Minibinder variants against N-(5'-phosphoribosyl)anthranilate isomerase

The target is N-(5'-phosphoribosyl)anthranilate isomerase from Actinomycetes.

Target sequence: MTFIKMCGLQDEATVDLAVELGVDAVGFVLVKSPRRISPDRAATLRTRVPAGTLAVGVYVNASLDEIVTTARAANLDHVQVHDLRSADDVRVLHDAGFTVIRAINTGGAEALSEDFGADLLLVDGAVAGAGKTWDWQDRSALPSGRWVLAGGLNPDNVERALATSGAWGVDVSSGIEAERGVKDPGLMRAFAQAVRRNAPE

Starting binder sequence: GVSEGDANAVRDVLNFYADDAAEEGVPPEVLDEFLDFYKKEGDASKTVRENLEAFAKQYPDDEAEIFLKLLQ

Predicted starting complex, target first:
């Protein structure tokens, strides 16, 4: 079964819906973003996430100390970090007791071959400034093991993205929103249905 | 100067915010120019925000200031 993560959840209704849909992970953005929630808010939402579903704190542009402090306040043991610099960063987070998802960008092909010792890779197809959209058909830059495809996914494209990329899982944020930072329940249901409709193994 | 790892981390920050920046009228070219500035003149002992402030002072339009507000 394809791993599904729904990211940028901000309230009880969307967390409850994600859980109802049986997604494998939910993401809480704990840094500046239209989707940001406080660590205290994340801790409250965390209580609605069952043991079989991952609750993930999402970080960029935060010090390792800030990550550790805020993820603990949010009662999270999974962190997704978009700007890890080295295996030493991952070791610090592991030593602090966290499972680490390394989020990497396709613009760094050599970086895609390195996981820094992280527990899971998430490949984000969004490319800053260059205007290049993710090309899910170019497998030469994609990991060979278990990894999560992110960036620009929505109910209309996720089946094709899975078929062409060979990804083990998918992550979605803006593609299930009515507008930036506002999740749409219909799009959430449609995304999960699209992933599961005769999904490749 | 800055290392390749430092530059890659800044690029990753910019990638995370690129869609938000575009929605606020900051075109991808401005983010590319900041990254080039960082590679040539950046200070790895300072935050991304502090380096962006330095870039914004010399950038001729207000897009860099708009992006500063997005970062905090």
């Amino acid at each position: 079964m394809t791993f599904i993560k729904m990211c940028g959840l901000q309230d009880e209704a969307t967390v409850d819906l994600a859980v109802e849909l049986g997604v494998d992970a939910v993401g809480f953005v704990l840094v500046k973003s239209p989707r940001r929630i406080s660590p205290d808010r994340a801790a409250t939402l965390r209580t609605r996430v069952p043991a079989g579903t991952l609750a993930v704190g999402v970080y960029v542009n935060a010090s390792l100390d800030e990550i550790v402090t805020t993820a603990r306040a949010a009662n999270l043991d999974h962190v997704q970090v978009h700007d890890l610099r080295s295996a030493d960063d991952v070791r610090v987070l592991h030593d602090a007791g966290f499972t680490v998802i390394r989020a990497i960008n396709t613009g760094g092909a050599e970086a895609l071959s390195e996981d820094f010792g992280a527990d899971l890779l998430l490949v984000d197809g969004a490319v800053a400034g260059a205007g290049k959209t993710w090309d899910w058909q170019d497998r030469s830059a994609l990991p060979s093991g278990r990894w999560v495809l992110a960036g620009g996914l929505n109910p209309d494209n996720v089946e094709r993205a899975l078929a062409t990329s060979g990804a083990w899982g998918v992550d979605v944020s803006s593609g299930i929103e009515a507008e930036r930072g506002v999740k749409d329940p219909g799009l959430m249901r449609a995304f999960a249905q699209a992933v599961r409709r005769n999904a490749p193994e | 100067g800055v290392s390749e790892g430092d530059a890659n981390a800044v690029r990753d920050v910019l990638n995370f915010y690129a869609d938000d920046a575009a929605e606020e009228g900051v075109p991808p070219e401005v983010l590319d120019e900041f990254l080039d500035f960082y590679k040539k003149e950046g200070d790895a002992s300072k935050t991304v925000r502090e380096n962006l402030e330095a870039f914004a002072k010399q950038y001729p339009d207000d897009e860099a200031e708009i992006f500063l507000k997005l970062l905090q």

All structures and binding outcomes here are computed predictions, not laboratory measurements.

1. In the starting binder, D20 on helix 1 rests against target P34 and forms a salt bridge with target R180. What does D20L do to the binder's predicted affinity? Result: It lowers it sharply, and no reliable bound arrangement emerges. Leucine could still lie against a proline but cannot pair with arginine's positive charge, so the missing salt bridge is the likely cause.

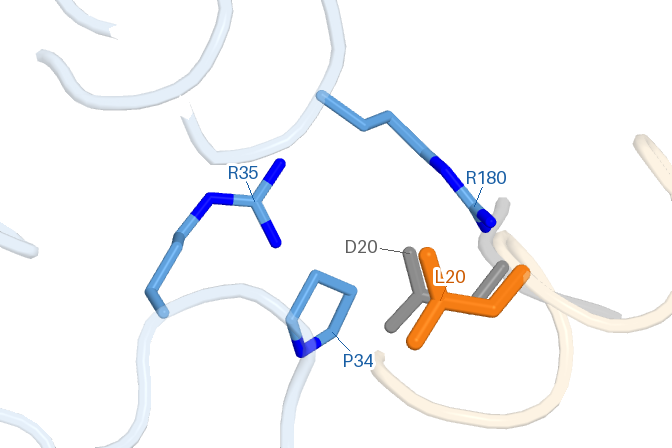
D20L overlaid on the earlier pose near target P34, R35 and R180, with the old side chain gray, the new one orange and target residues blue. Each close-up shows one of several predicted models, with close polar atoms joined by dashes; the discussion ignores those that don't recur across predictions.

2. Binder D19, on helix 1, only grazes target R180. Might the D19H variant be expected to bind more poorly? Result: Yes, poorer binding is expected. H19 also grazes R180, while binder Y17 stops packing against target K32. Removing a negative charge near the arginine may loosen this end of the helix in the starting design.

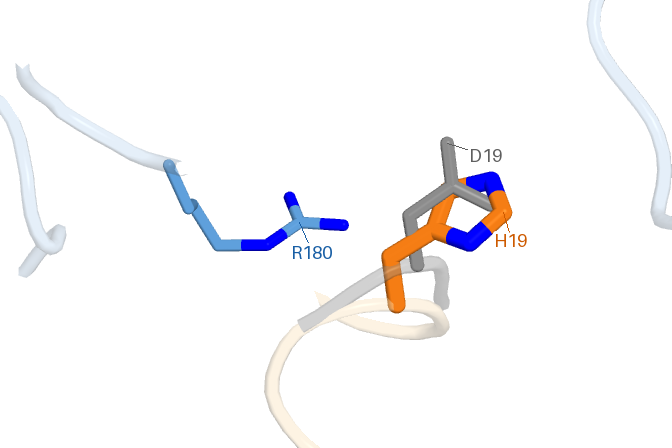
D19H beside target R180.

3. Binder E4, on helix 1, lies near the like charge of target E110, and binder V48, on helix 3, brushes target N61. Is E4H with V48L harmful or helpful to the modelled complex? Result: Very harmful. The binder can no longer be placed with confidence. The old contacts do not explain this, since removing a repulsion ought to help, and neither mutation can be blamed alone.

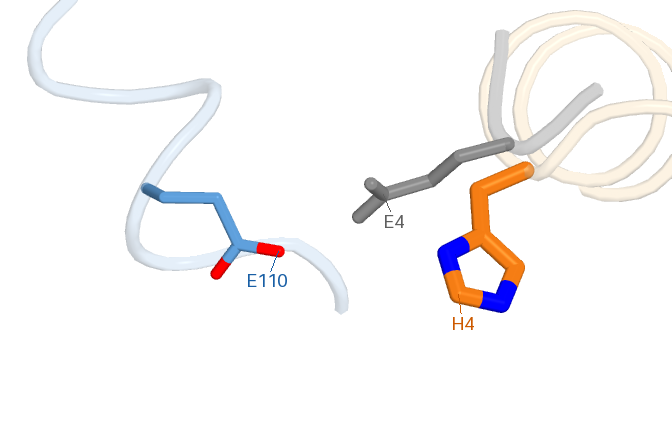
E4H overlaid on the earlier pose near target E110.

4. Binder V13, on helix 1, nestles against target V60, N61 and D83. If V13N were made, would binding suffer? Result: Yes, predicted binding would suffer badly, with no convincing complex. Asparagine is close to valine in size but polar, so it probably makes a poor partner for the nonpolar side chain of V60.

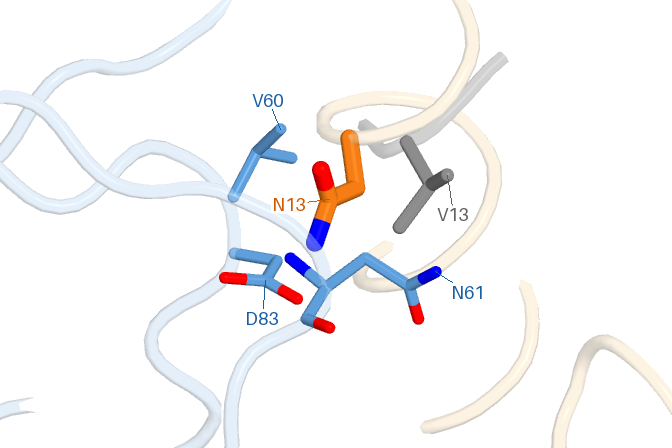
V13N superimposed on the earlier pose, with target V60, N61 and D83.

5. Binder P28, on helix 2, makes only glancing contact with target G129. Gain, loss or no change from P28S? Result: No change in predicted binding. S28 has no lasting target contact. Elsewhere, binder D6 gains a salt bridge with target R85, and binder E4 is no longer close to target E110, without net benefit. Position 28 seems peripheral, and the starting design remains the running best.

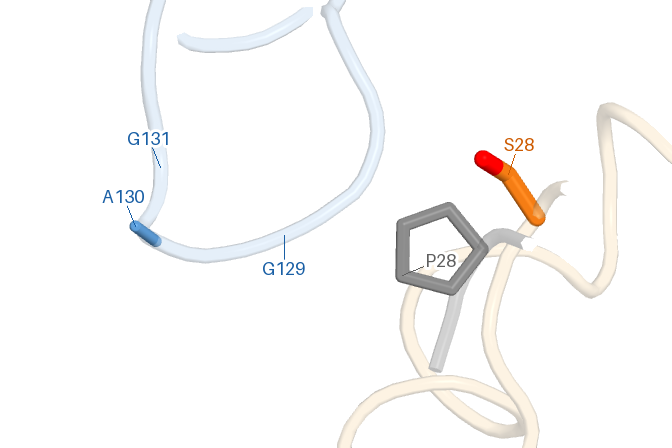
P28S near target G129, A130 and G131.

6. Binder Y17, on helix 1, hydrogen-bonds to the backbone of target K32 and lies against K32 and V60. Q72, at the binder's tail, just reaches K32. If we make Y17S and Q72G, do we lose affinity? Result: Yes, predicted affinity falls steeply, and the binder's placement becomes uncertain. Serine's inability to span the tyrosine's space is a plausible cause, though the two mutations are not separated.

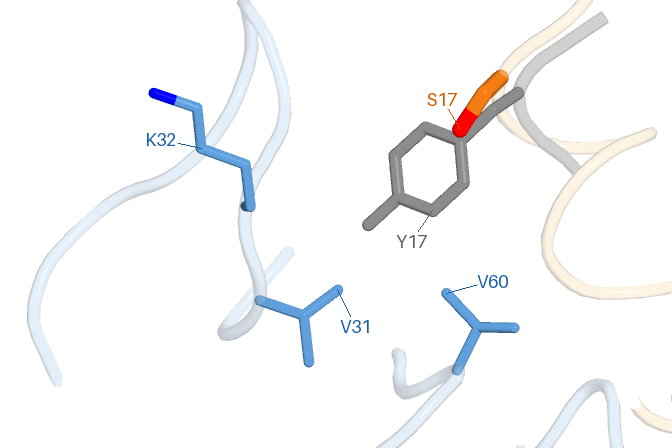
Y17S overlaid on the earlier pose near target V31, K32 and V60.

7. On binder helix 1, D12 lies against target D83, while N15 touches and hydrogen-bonds to target N105. What do D12N and N15D do to predicted affinity? Result: They raise it, and both enter the running best. N12 keeps the D83 contact and adds hydrogen bonds to target E110 and the backbone of target H82. D15 still touches N105 but lacks the hydrogen bond. Binder N8 and R11 now meet target E110 and G108, respectively, and binder E4 no longer sits near E110. A neutral amide at 12 probably suits these acidic surroundings better than a carboxylate, although the gain belongs to the pair.

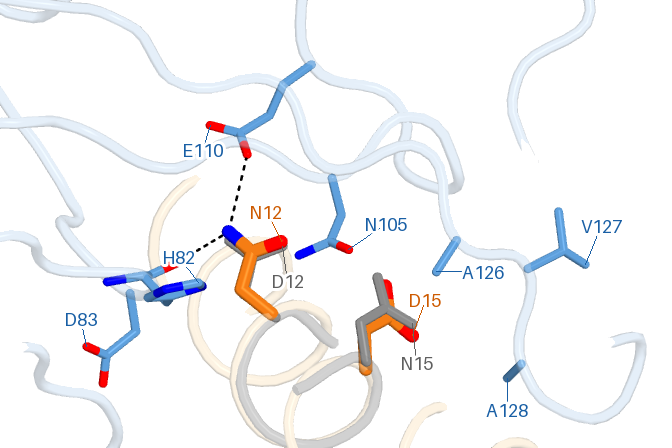
D12N and N15D with target H82, D83, N105 and E110.

8. Binder G5, early in helix 1, lightly touches target R85. Might the G5A variant be expected to bind more poorly? Result: No; it should bind better, and A5 is carried forward. Its contact with R85 stays marginal, while binder R11 gains packing against target G107. Alanine favors a helix more than glycine does, so the benefit may come from a steadier helix.

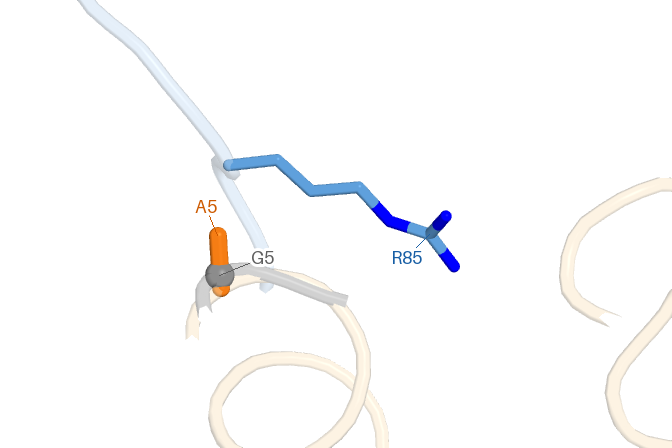
G5A beside target R85.

9. Binder R11, on helix 1, rests on target G107 and hydrogen-bonds to its backbone, while binder Y17 engages target K32 and V60. Is R11H with Y17E harmful or helpful to the modelled complex? Result: Very harmful. H11 makes no consistent contact, E17 scarcely reaches K32, and binder D15 comes away from target N105. Glutamate apparently cannot replace the aromatic ring even beside a lysine, though R11H may share the blame.

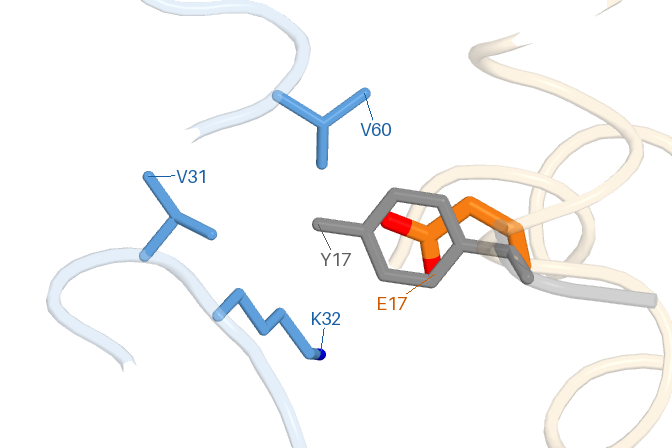
Y17E with target V31, K32 and V60.

10. On binder helix 1, A9 fits against target D83 and R85, and F16 against target V31, V60 and H82. If A9V and F16L were made, would binding suffer? Result: Yes, predicted binding would suffer severely, leaving no dependable bound structure. Branched valine may crowd a space suited to alanine, and leucine lacks phenylalanine's broad, flat face. Either or both could be responsible.

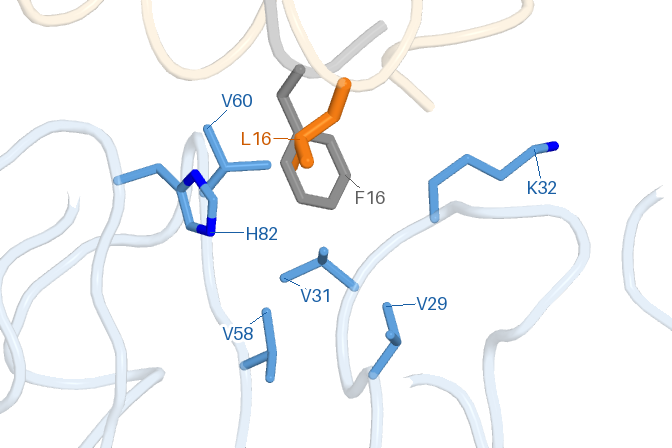
F16L superimposed on the earlier pose, with target V31, V58, V60 and H82.

11. Binder R49, on helix 3, has no persistent contact with the target. Gain, loss or no change from R49E? Result: A gain in predicted binding, and E49 joins the running best. It forms a hydrogen bond with target N61. A carboxylate is a good acceptor for asparagine's amide, and this probably gives helix 3 a foothold of its own.

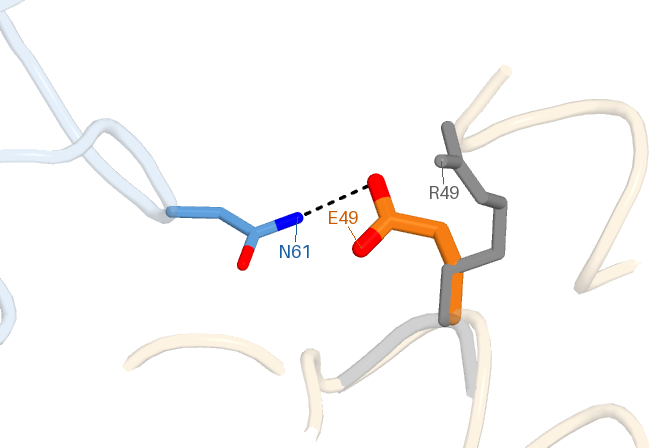
R49E beside target N61.

12. Binder R11 lies along target G107 and G108, and binder N12 hydrogen-bonds to target E110 and the H82 backbone. If we make R11F and N12F, do we lose affinity? Result: Yes, predicted affinity falls. F11 contacts target N105 and G107, and F12 contacts target H82, D83, I104 and N105, but both hydrogen bonds disappear. Binder N8 leaves E110, and binder E4 and D15 approach the like charges of target E110 and D124, respectively. Added packing seems a poor trade for matched polar groups here.

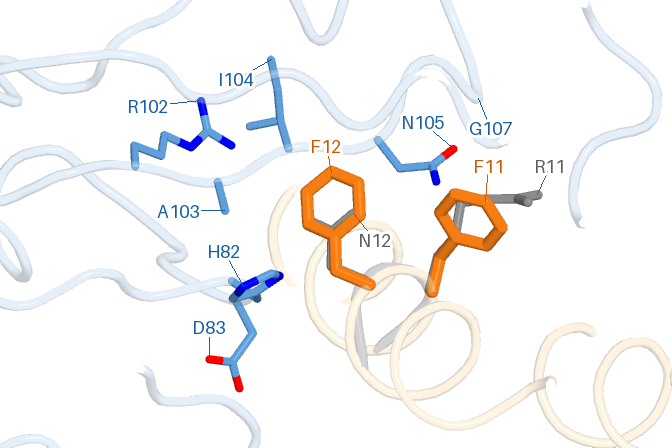
N12F and R11F with target H82, D83, I104, N105 and G107.

13. In the running best, binder D19 skims target G129 and R180. What does D19H do to predicted affinity in this background? Result: Nothing meaningful; it holds steady, and the mutation is not kept. H19 packs against R180 and hydrogen-bonds to it, while binder R11 trades packing on target G107 for a hydrogen bond to its backbone. The new R180 contacts, absent in candidate 2, may offset the lost charge.

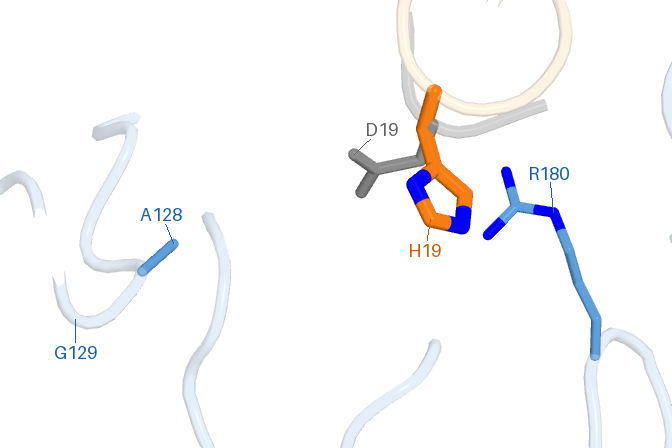
D19H with target A128, G129 and R180.

14. Binder N12 hydrogen-bonds to target E110 and the H82 backbone, and binder E49 to target N61. Might a variant with N12D and E49R be expected to bind more poorly? Result: Yes, far poorer binding is expected, and no trustworthy pose is found. Both mutations restore starting residues. Aspartate cannot donate hydrogen bonds as asparagine does and probably repels the nearby target acids, while E49R undoes candidate 11. Their separate shares are unknown.

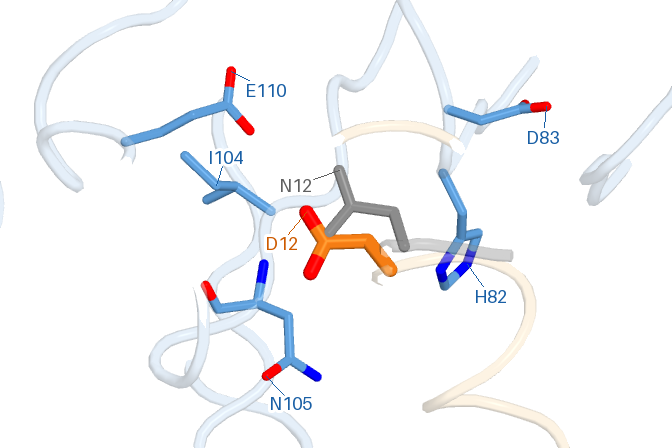
N12D overlaid on the earlier pose near target H82, D83 and E110.

15. Binder R11 leans on the target's loop at G107 and G108. Is R11Y harmful or helpful to the modelled complex? Result: Neither; it is roughly neutral, so R11 stays. Y11 keeps both contacts, adds target N105, and hydrogen-bonds to N105 and the G107 backbone. However, binder D15 comes close to the like charge of target D124, which may cancel any benefit. Alternatively, contacts from this position may simply count for little.

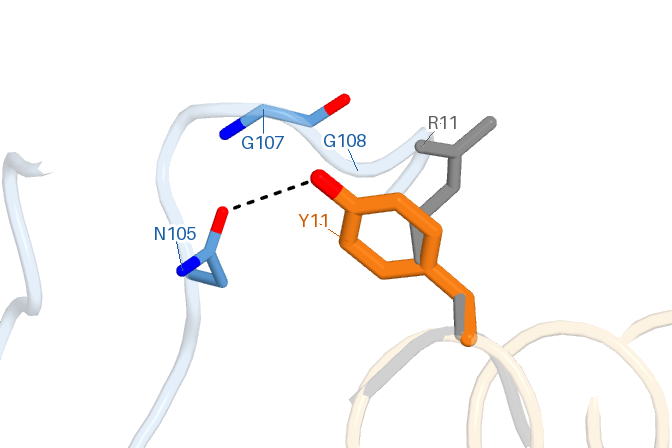
R11Y with target N105, G107 and G108.

16. Binder R11 touches target G107 and G108, while binder Y17 covers target K32 and V60 and hydrogen-bonds to the K32 backbone. If R11S and Y17Q were made, would binding suffer? Result: Yes, predicted binding would suffer greatly. Neither new residue holds a contact, and a new salt bridge from binder E23 to target R180 does not compensate. Every candidate lacking Y17 fares much worse, which points to the tyrosine, although each carries a second mutation.

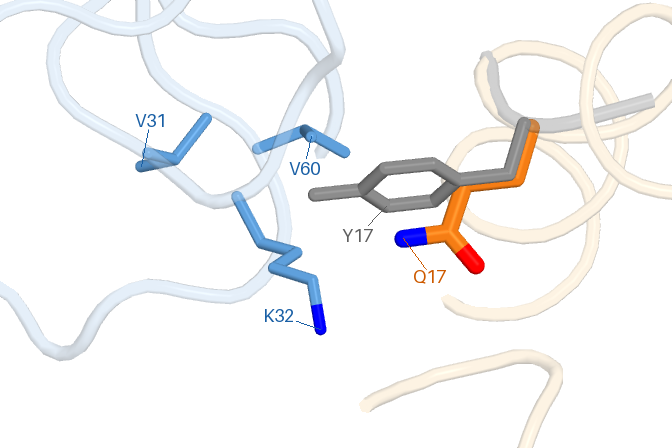
Y17Q with target V31, K32 and V60.

17. Binder V13 still sits against target V60, N61 and D83. If we make V13N in the running best, do we lose affinity? Result: Yes, predicted affinity falls sharply, as in candidate 4. N13 touches V60 and hydrogen-bonds to D83. Binder N12 gains contact with target I104, and binder F16 with target V31 and V58. Yet N12 loses its bond to target H82, and binder Y17 and V48 lose packing against target K32 and N61, respectively. A polar residue at this central spot seems to disturb the fit of its neighbors.

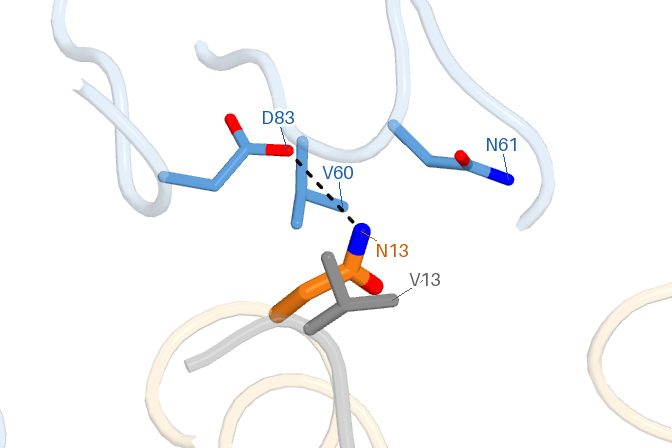
V13N with target V60, N61 and D83.

18. Binder R11 carries a positive charge and rests against target G107 and G108. Gain, loss or no change from R11E? Result: No change in predicted binding, and the mutation is not adopted. E11 only brushes G107. Tolerance of both a charge reversal and tyrosine suggests that position 11 contributes little, strengthening the case that losing Y17 drives the outcomes of candidates 9 and 16.

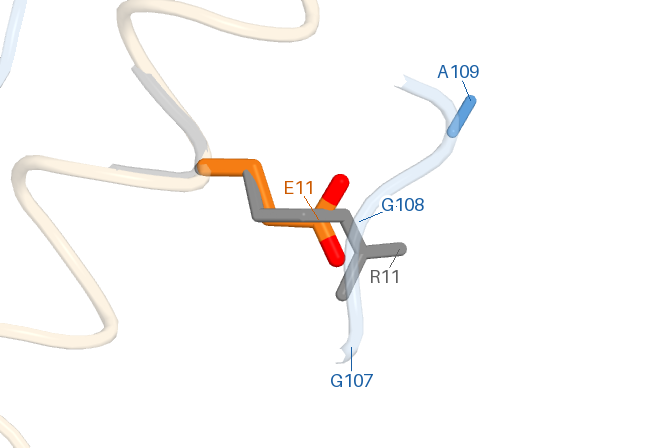
R11E with target G107, G108 and A109.

The best design overall is candidate 11, which carries G5A, D12N, N15D and R49E. It is predicted to bind far better than the starting design, with a confidently modelled interface.

Final binder sequence: GVSEADANAVRNVLDFYADDAAEEGVPPEVLDEFLDFYKKEGDASKTVEENLEAFAKQYPDDEAEIFLKLLQ

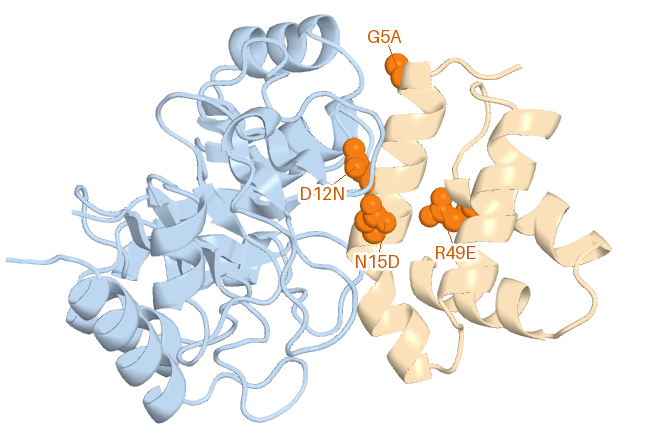
The whole final complex, with the target pale blue, the binder pale orange and side chains that differ from the start as orange spheres.

The predictions favor a binder whose helix 1 presents a nonpolar center to target V60: valine at 13, probably phenylalanine at 16, and a tyrosine at 17 that also reaches the backbone of target K32. Around this center they favor matched polar groups: an acid at binder position 20 for target R180, an acceptor such as glutamate at 49 for target N61, and a neutral hydrogen-bond donor at 12 for target H82 and E110, whose benefit is seen together with binder D15. Alanine is preferred to glycine at binder position 5, and keeping 9 small is prudent, while 11 and 28 tolerate the single mutations tried.

The predictions argue against a polar residue at binder position 13, a nonpolar replacement for D20, and the E4H and V48L pair. On the evidence of paired mutations, they also disfavor losing the rings at 16 and 17 or placing an acid or a bulky aromatic at 12.